The binder covers a mostly helical surface of a carrier domain-containing protein from Cyanobacteriota, where aromatic side chains lie among acidic ones.

Target sequence: MKIQNQTTESNTNASSITTEDIQAWLVSYLAELLEISPEKIDVKVNFDRYGLDSSAAISLLSDLSVYIGCDIDPDSLYHYPTIERLTRYLGELEEITL

Starting nanobody (VHH): QVQLQESGGGLVQAGGSLRLSCAASGSTSSILHAGWYRQAPGKQREFVAISKIIRTEYAGSVKGRFTISRDNAKNTVYLQMNSLEPEDTAVYYCNVQLSGDEYWGQGTQVTVSA

The two are predicted to dock like this:
């Protein structure tokens, strides 16, 4: 028996994910990856300033796509290089996809 | 108004097992971090286990005996407690982080008799 906590189809879960949820997730993820307090994460600072290399960026986007339940453009971190900007973009995308 | 429903506590003999559950309701947000803490009589509340986004961590005294897991679709976290010892007797509290806010359960009693 497996516990399923993800889907590739939108709107199949009982939960509705908000932009606040996405931002909280990204802050927590980066804090965990860097092993620092979430309070130390500034949503307006570029991911590369936190030392996020290509491998970590790919993992972050893969894990994030599982969390929100939809595919994410692999170029997203290039176009939206901060938590704040990525969150805003994904929040808009999530509203449209629903 | 987020509510945490803890269950699964009770009385068990040493060497036995219990499974604690903590279900979050009143929010559509998924659990980010979820954990268990415990407080024995006359002691401070102490860490037991936490399920973070990337990592899962255990207190040394329970490692290998307890397993934390979760079902994000149900916003529920579990603590499987095996090989219980009288020293595990405590009130167990669920702690979850939803959307950046932290919530605590009311606690469930676990009593392990010799």

Numbering runs sequentially along each chain, not by an antibody scheme, and residues belong to the binder unless marked as the target's. All structures and changes in binding here come from computation, not experiment.

## Variant 1

Problem: I53, in the CDR2 loop, rests against target W25, S28 and Y29 and makes a backbone hydrogen bond to target E32. What does I53->E do?

Solution: Predicted affinity falls, and no reliable pose emerges. A negative charge probably suits neither the aromatic patch nor the nearby glutamate.

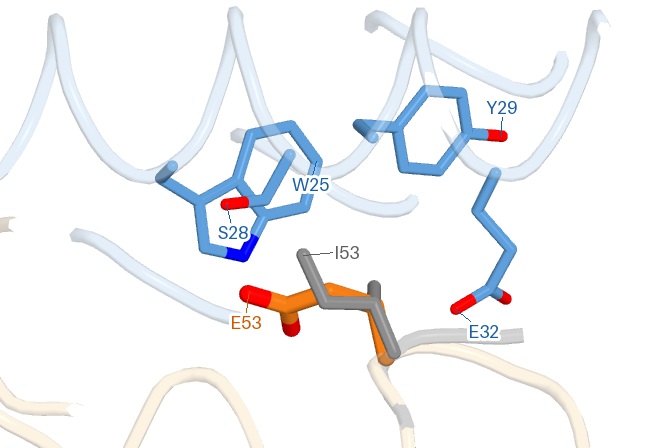
I53->E is overlaid on the earlier pose by target W25, S28, Y29 and E32, with the old side chain gray, the new orange and the target's residues blue. Dashes in these pictures mark polar contacts in a single prediction; a bond that most other predictions lack is treated as absent in the text.

## Variant 2

Problem: I54 in CDR2 touches target Y29, E32 and L33, with a backbone hydrogen bond to that glutamate. How does I54->M fare?

Solution: It scores below the starting design, and its placement is uncertain. A compact, branched side chain may fit this spot better.

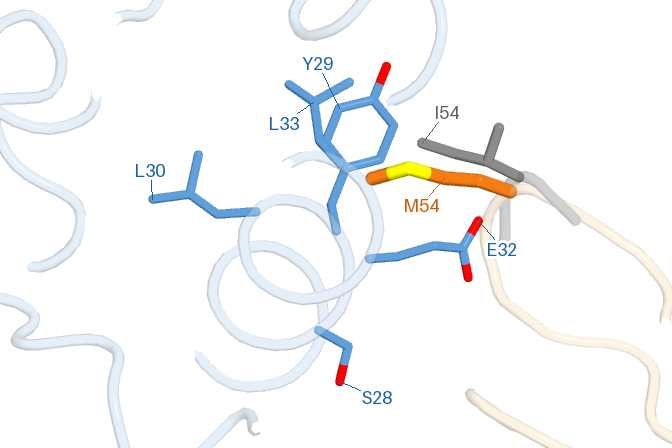
I54->M is overlaid on the earlier pose near target Y29, E32 and L33.

## Variant 3

Problem: In CDR2, R55 touches and hydrogen-bonds to target E32 and forms a salt bridge with target E35, while E57 has no steady partner. What follows from R55->S and E57->D?

Solution: The pair is expected to hurt. No pose is dependable, but serine cannot reproduce arginine's reach or charge, which may explain the loss.

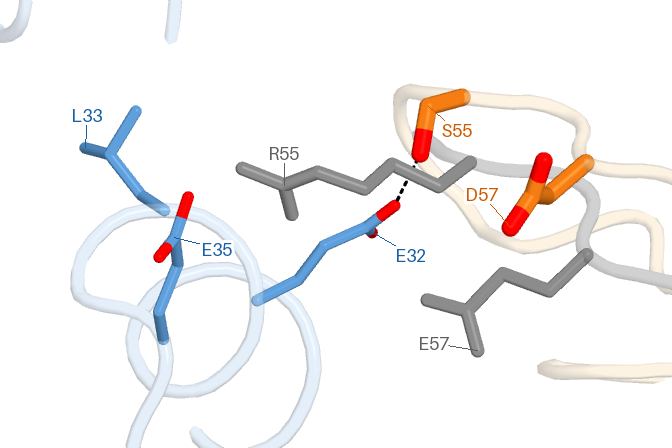
R55->S and E57->D appear with target E32, L33 and E35.

## Variant 4

Problem: In CDR1, T28 grazes target S15 and S16, and L32 lies against target A24, W25 and Y67. S99 in CDR3 hydrogen-bonds to target D21. What about T28->N, L32->V and S99->K?

Solution: The modelled interaction gets weaker, with no clear pose. Valine may fall short of the aromatic rings, though any of the three could be responsible.

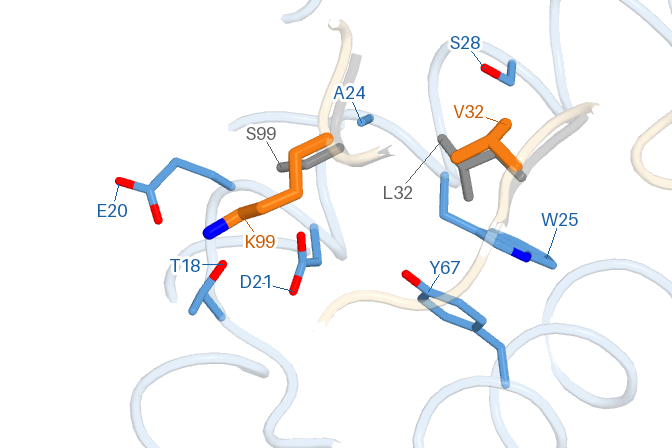
L32->V and S99->K are overlaid on the earlier pose near target D21, W25 and Y67.

## Variant 5

Problem: I53 sits against target W25, S28 and Y29. What happens with I53->Y?

Solution: This variant is expected to be a weaker binder and cannot be placed reliably. Tyrosine's rigid ring may be too bulky here.

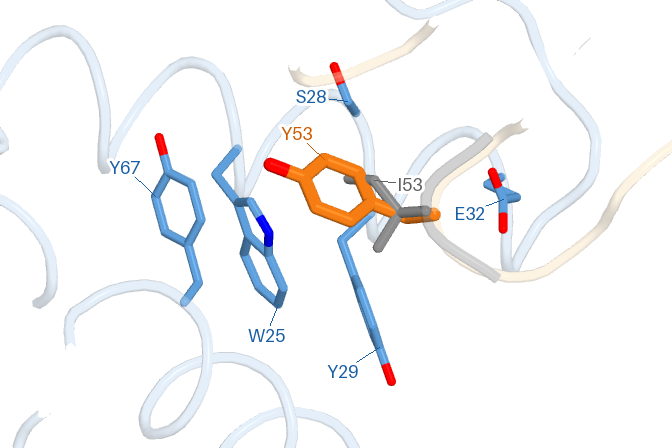
I53->Y is overlaid on the earlier pose beside target W25, S28 and Y29.

## Variant 6

Problem: H33 in CDR1 brushes target S28 and E32, and K52 in CDR2 leans on the same glutamate. What do H33->R and K52->G bring?

Solution: Predicted affinity rises sharply, making this the best design so far. R33 only grazes target S28, and G52 target E32, so the contacts do not explain the gain. Glycine may give CDR2 room to settle, but neither substitution is tested alone.

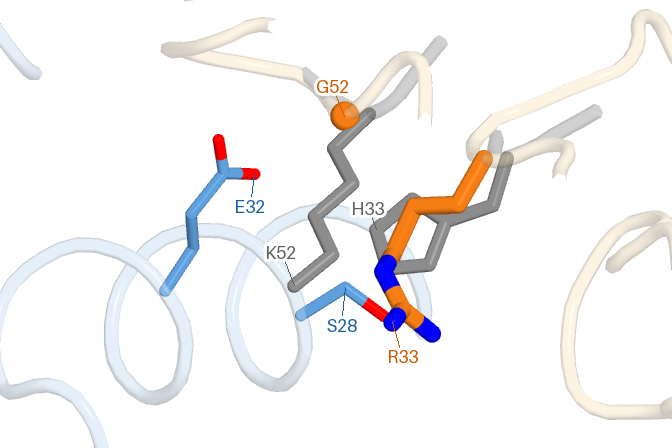
H33->R and K52->G appear with target S28 and E32.

## Variant 7

Problem: S29 in CDR1 hydrogen-bonds to target D21, I53 covers target W25, S28 and Y29, and R55 engages target E32 and E35. How do S29->F, I53->V and R55->A fare?

Solution: The variant scores far below the best design so far and lacks a reliable pose. Losing polar partners and hydrophobic bulk together is a plausible cause.

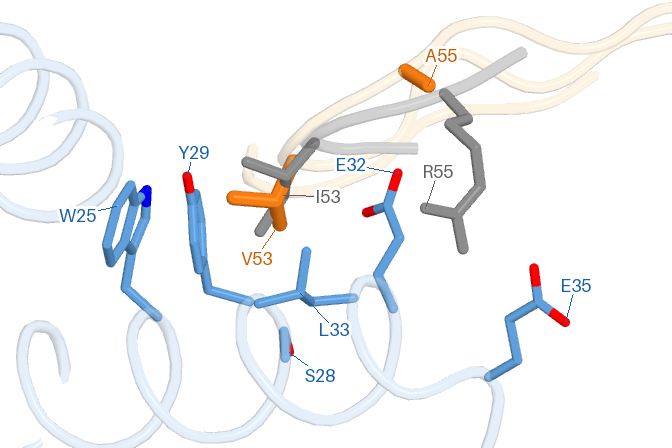
I53->V and R55->A are shown with target W25, Y29, E32 and E35.

## Variant 8

Problem: I53 still meets target W25, S28 and Y29. What is the effect of I53->M?

Solution: The modelled interaction gets stronger, and M53 is carried forward. It keeps those partners and the backbone hydrogen bond to target E32, although L32 loses target A24. Flexible methionine may mould itself better to the rings.

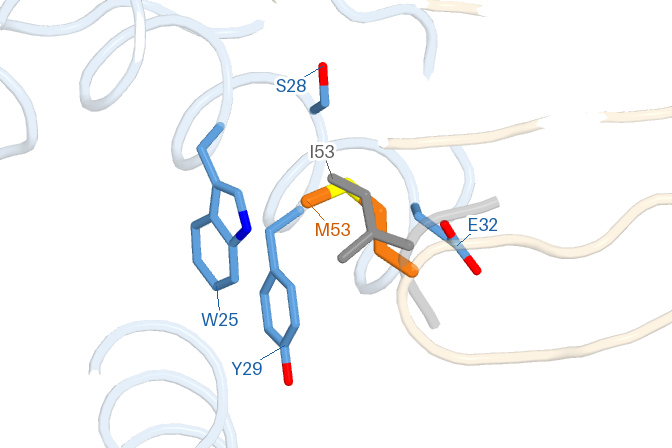
I53->M is shown against target W25, S28, Y29 and E32.

## Variant 9

Problem: M53 lies on the aromatic patch, and S99 hydrogen-bonds to target D21. What comes of M53->L with S99->K?

Solution: Predicted affinity falls. L53 keeps methionine's partners, and K99 touches target E20 and forms a salt bridge with target D21. However, L32 trades target Y67 for A24, and Q97 in CDR3 loses its hydrogen bond to target S28. These losses may outweigh the new charge pair.

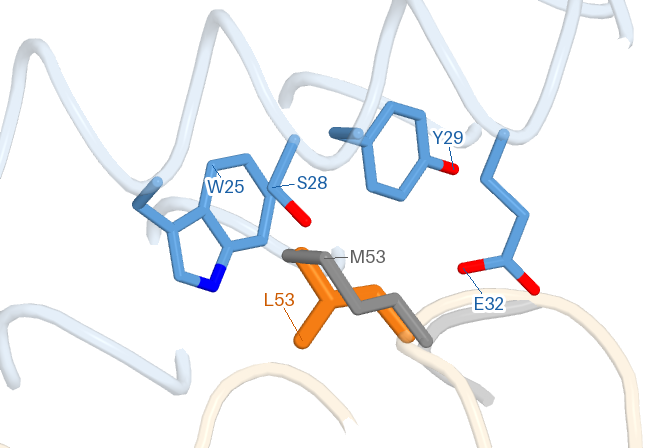
M53->L appears with target W25, S28, Y29 and E32.

## Variant 10

Problem: T28 grazes target S16, L32 contacts target W25 and Y67, and R55 bonds to target E32 and E35. What do T28->D, L32->I and R55->S do?

Solution: They are expected to hurt badly. D28 brushes target A14 and S15, I32 keeps both rings, and S55 retains only the backbone hydrogen bond to target E32. The lost salt bridge and a more negative binder facing an acidic surface may both contribute.

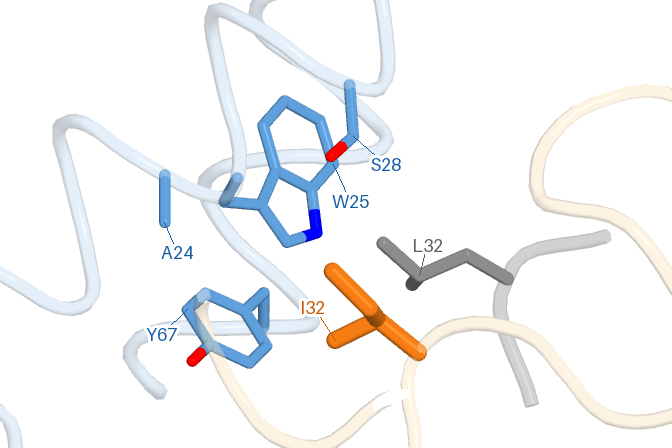
L32->I is shown beside target A24, W25, S28 and Y67.

## Variant 11

Problem: L32 rests on target W25 and Y67, and Q97 hydrogen-bonds to target S28. What about L32->Y with Q97->K?

Solution: The modelled interaction gets much weaker. Y32 still meets both rings, but K97 scarcely reaches target S28, and S99 lets go of target D21. The missing CDR3 hydrogen bonds may be the cost.

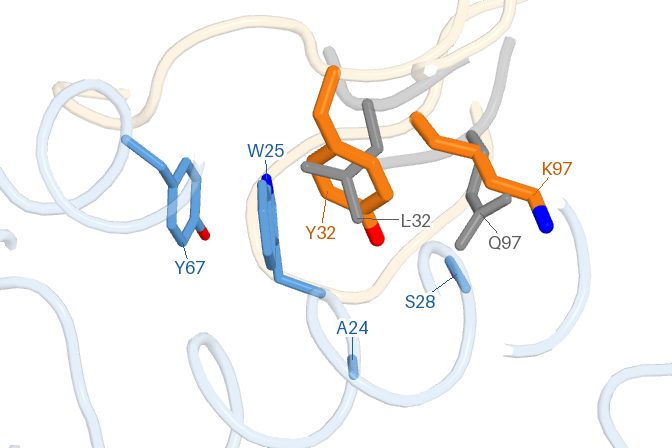
L32->Y and Q97->K appear with target W25, S28 and Y67.

## Variant 12

Problem: T28 lightly touches target S16, while M53 covers target W25, S28 and Y29. How do T28->S and M53->I compare?

Solution: The pair scores below the best design so far. S28 of the binder has no steady contact, I53 keeps methionine's partners, L32 regains target A24, and R33 loses a salt bridge it had acquired with target E32. This agrees with the earlier preference for methionine.

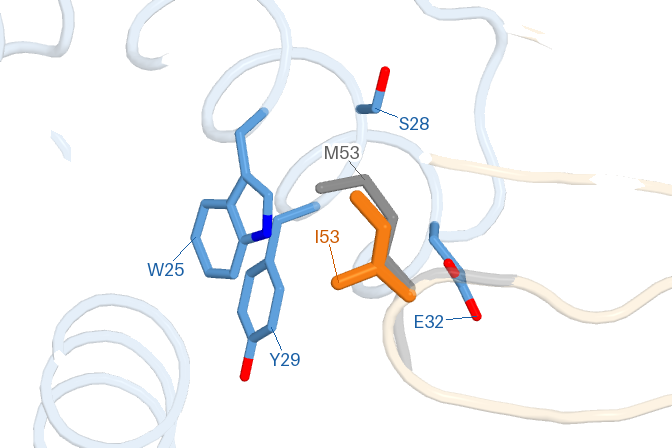
M53->I is shown by target W25, S28 and Y29, with the old binder overlaid on the new pose.

## Variant 13

Problem: L32 lies against target W25 and Y67. What does L32->D change?

Solution: Predicted affinity falls steeply, leaving no trustworthy pose. Aspartate is costly to strip of water and probably cannot replace leucine's hydrophobic contact.

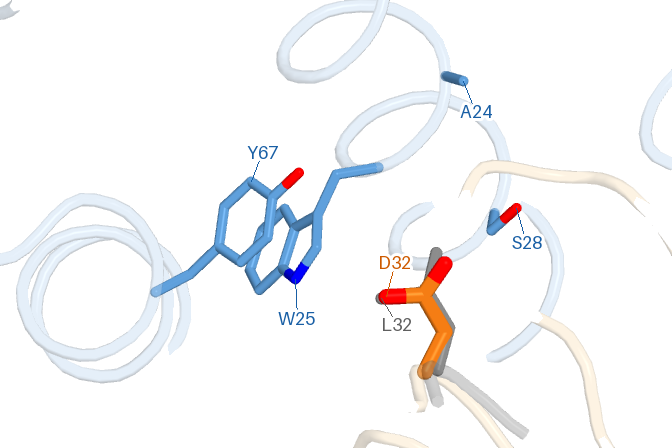
L32->D appears near target A24, W25, S28 and Y67.

## Variant 14

Problem: S29 now just grazes target D21, G52 grazes target E32, and M53 covers the aromatic patch. What follows from S29->R, G52->V and M53->F?

Solution: The variant is expected to be a much weaker binder, and its pose is unresolved. Crowding at positions 52 and 53 is a plausible cause, though the effects cannot be separated.

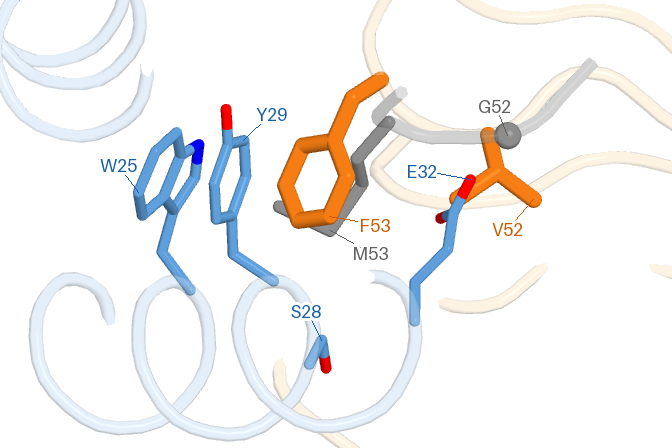
G52->V and M53->F are overlaid on the earlier pose near target W25, Y29 and E32.

## Variant 15

Problem: S29 brushes target D21, R55 bonds to target E32 and E35, and G100 in CDR3 skims target A24. What happens with S29->K, R55->Y and G100->A?

Solution: Together they are expected to help, and all three are carried forward. The pose shifts, and K29 forms a salt bridge with target D21. Y55 lies against target E32 and keeps the backbone hydrogen bond, while A100 still only skims target A24. The new contacts may more than repay the lost bridge to target E35.

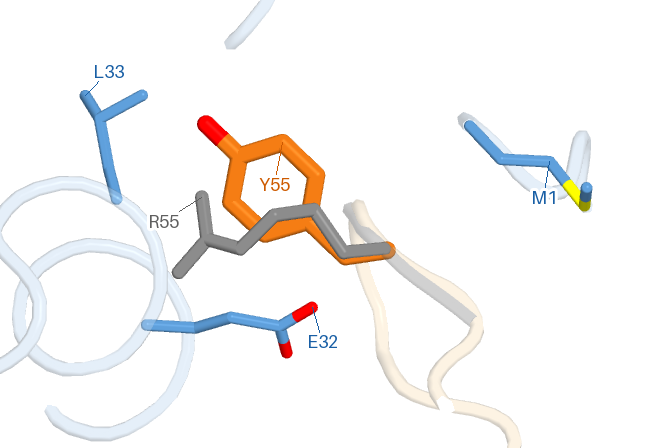
R55->Y is shown by target M1, E32 and L33, with the old binder overlaid on the new pose.

## Variant 16

Problem: K29 touches target D21 and pairs with its charge. What does K29->R do?

Solution: Predicted affinity is about unchanged, so lysine stays. R29 keeps the salt bridge and adds a hydrogen bond to the backbone of target S16, suggesting that the shared positive charge matters more than the extra bond.

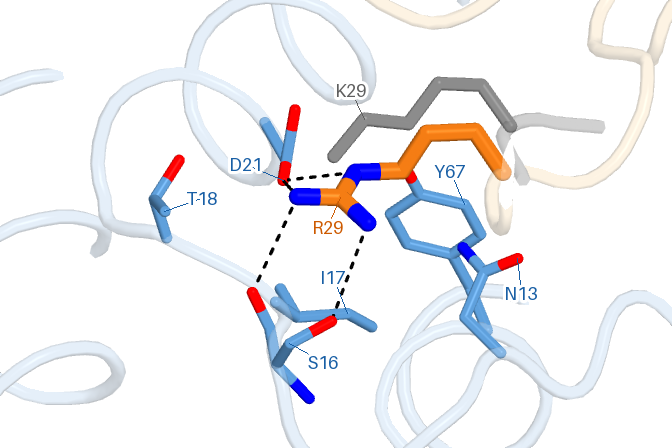
K29->R appears with target N13, S16 and D21.

## Variant 17

Problem: G52 makes only slight contact with target E32. How does G52->S fare?

Solution: It scores far below the best design so far. S52 hydrogen-bonds to target E32 and M53 now touches that residue, but the pose shifts and Y55 loses both its contact and its backbone bond there. Even a small side chain seems to disturb how CDR2 sits.

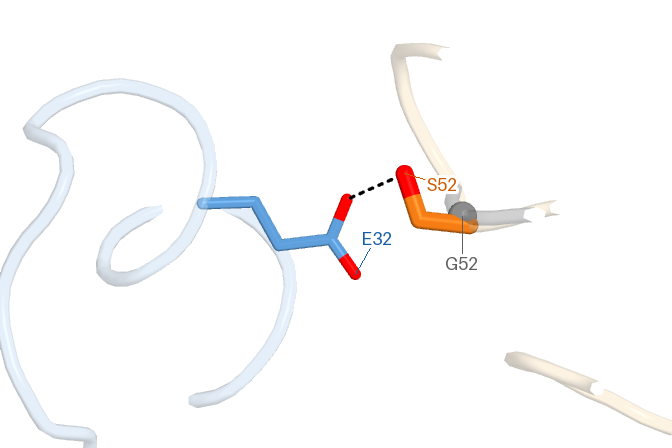
G52->S is shown beside target E32.

## Variant 18

Problem: In CDR2, I54 contacts target Y29, E32 and L33, and T56 grazes target M1 and I3. What comes of I54->Y with T56->I?

Solution: The modelled interaction gets far weaker, with no dependable pose. Tyrosine may overfill isoleucine's spot, though T56->I could contribute.

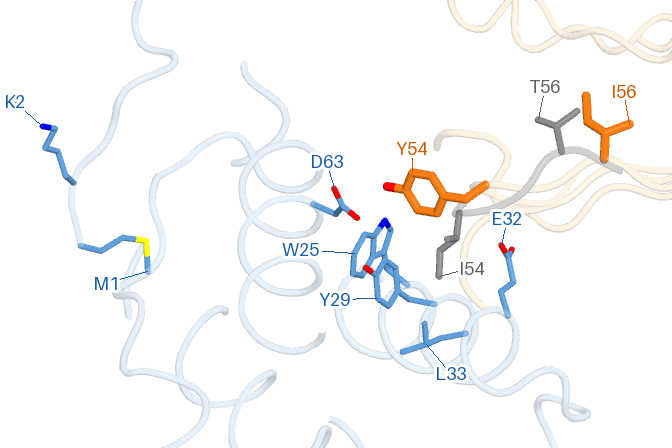
I54->Y and T56->I appear with target M1, Y29, E32 and L33.

## What the target wants

The best design overall is variant 15, which carries S29->K, H33->R, K52->G, I53->M, R55->Y and G100->A and is expected to be a much stronger binder than the start.

Final sequence: QVQLQESGGGLVQAGGSLRLSCAASGSTKSILRAGWYRQAPGKQREFVAISGMIYTEYAGSVKGRFTISRDNAKNTVYLQMNSLEPEDTAVYYCNVQLSADEYWGQGTQVTVSA

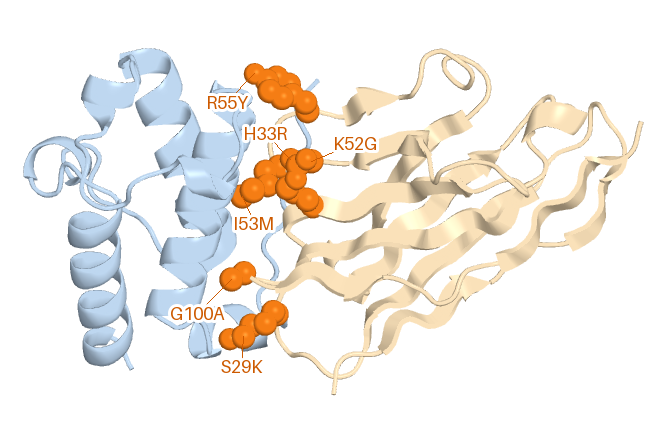
The final complex shows the target in pale blue and the binder in pale orange, with side chains that differ from the start as orange spheres.

The predictions favor a hydrophobic, non-aromatic centre: L32 on target W25 and Y67, M53 on target W25, S28 and Y29, and I54 on target Y29, E32 and L33. Positions 53 to 55 make backbone hydrogen bonds to target E32, an arrangement that glycine at 52 appears to suit.

Around that centre, the favored design pairs positive side chains with the target's acids, using lysine or arginine at 29 for target D21 and R33 for target E32. Y55 rests on target E32, while Q97, S99 and the backbone of T28 hydrogen-bond to target S28, D21 and N13, respectively. Most of these outer positions change only in combination, so their individual worth is uncertain.

The predictions argue against acidic residues at 32 or 53, tyrosine at 53, methionine at 54 and even a small serine at 52. They also caution against gaining a polar contact at the expense of those already in place.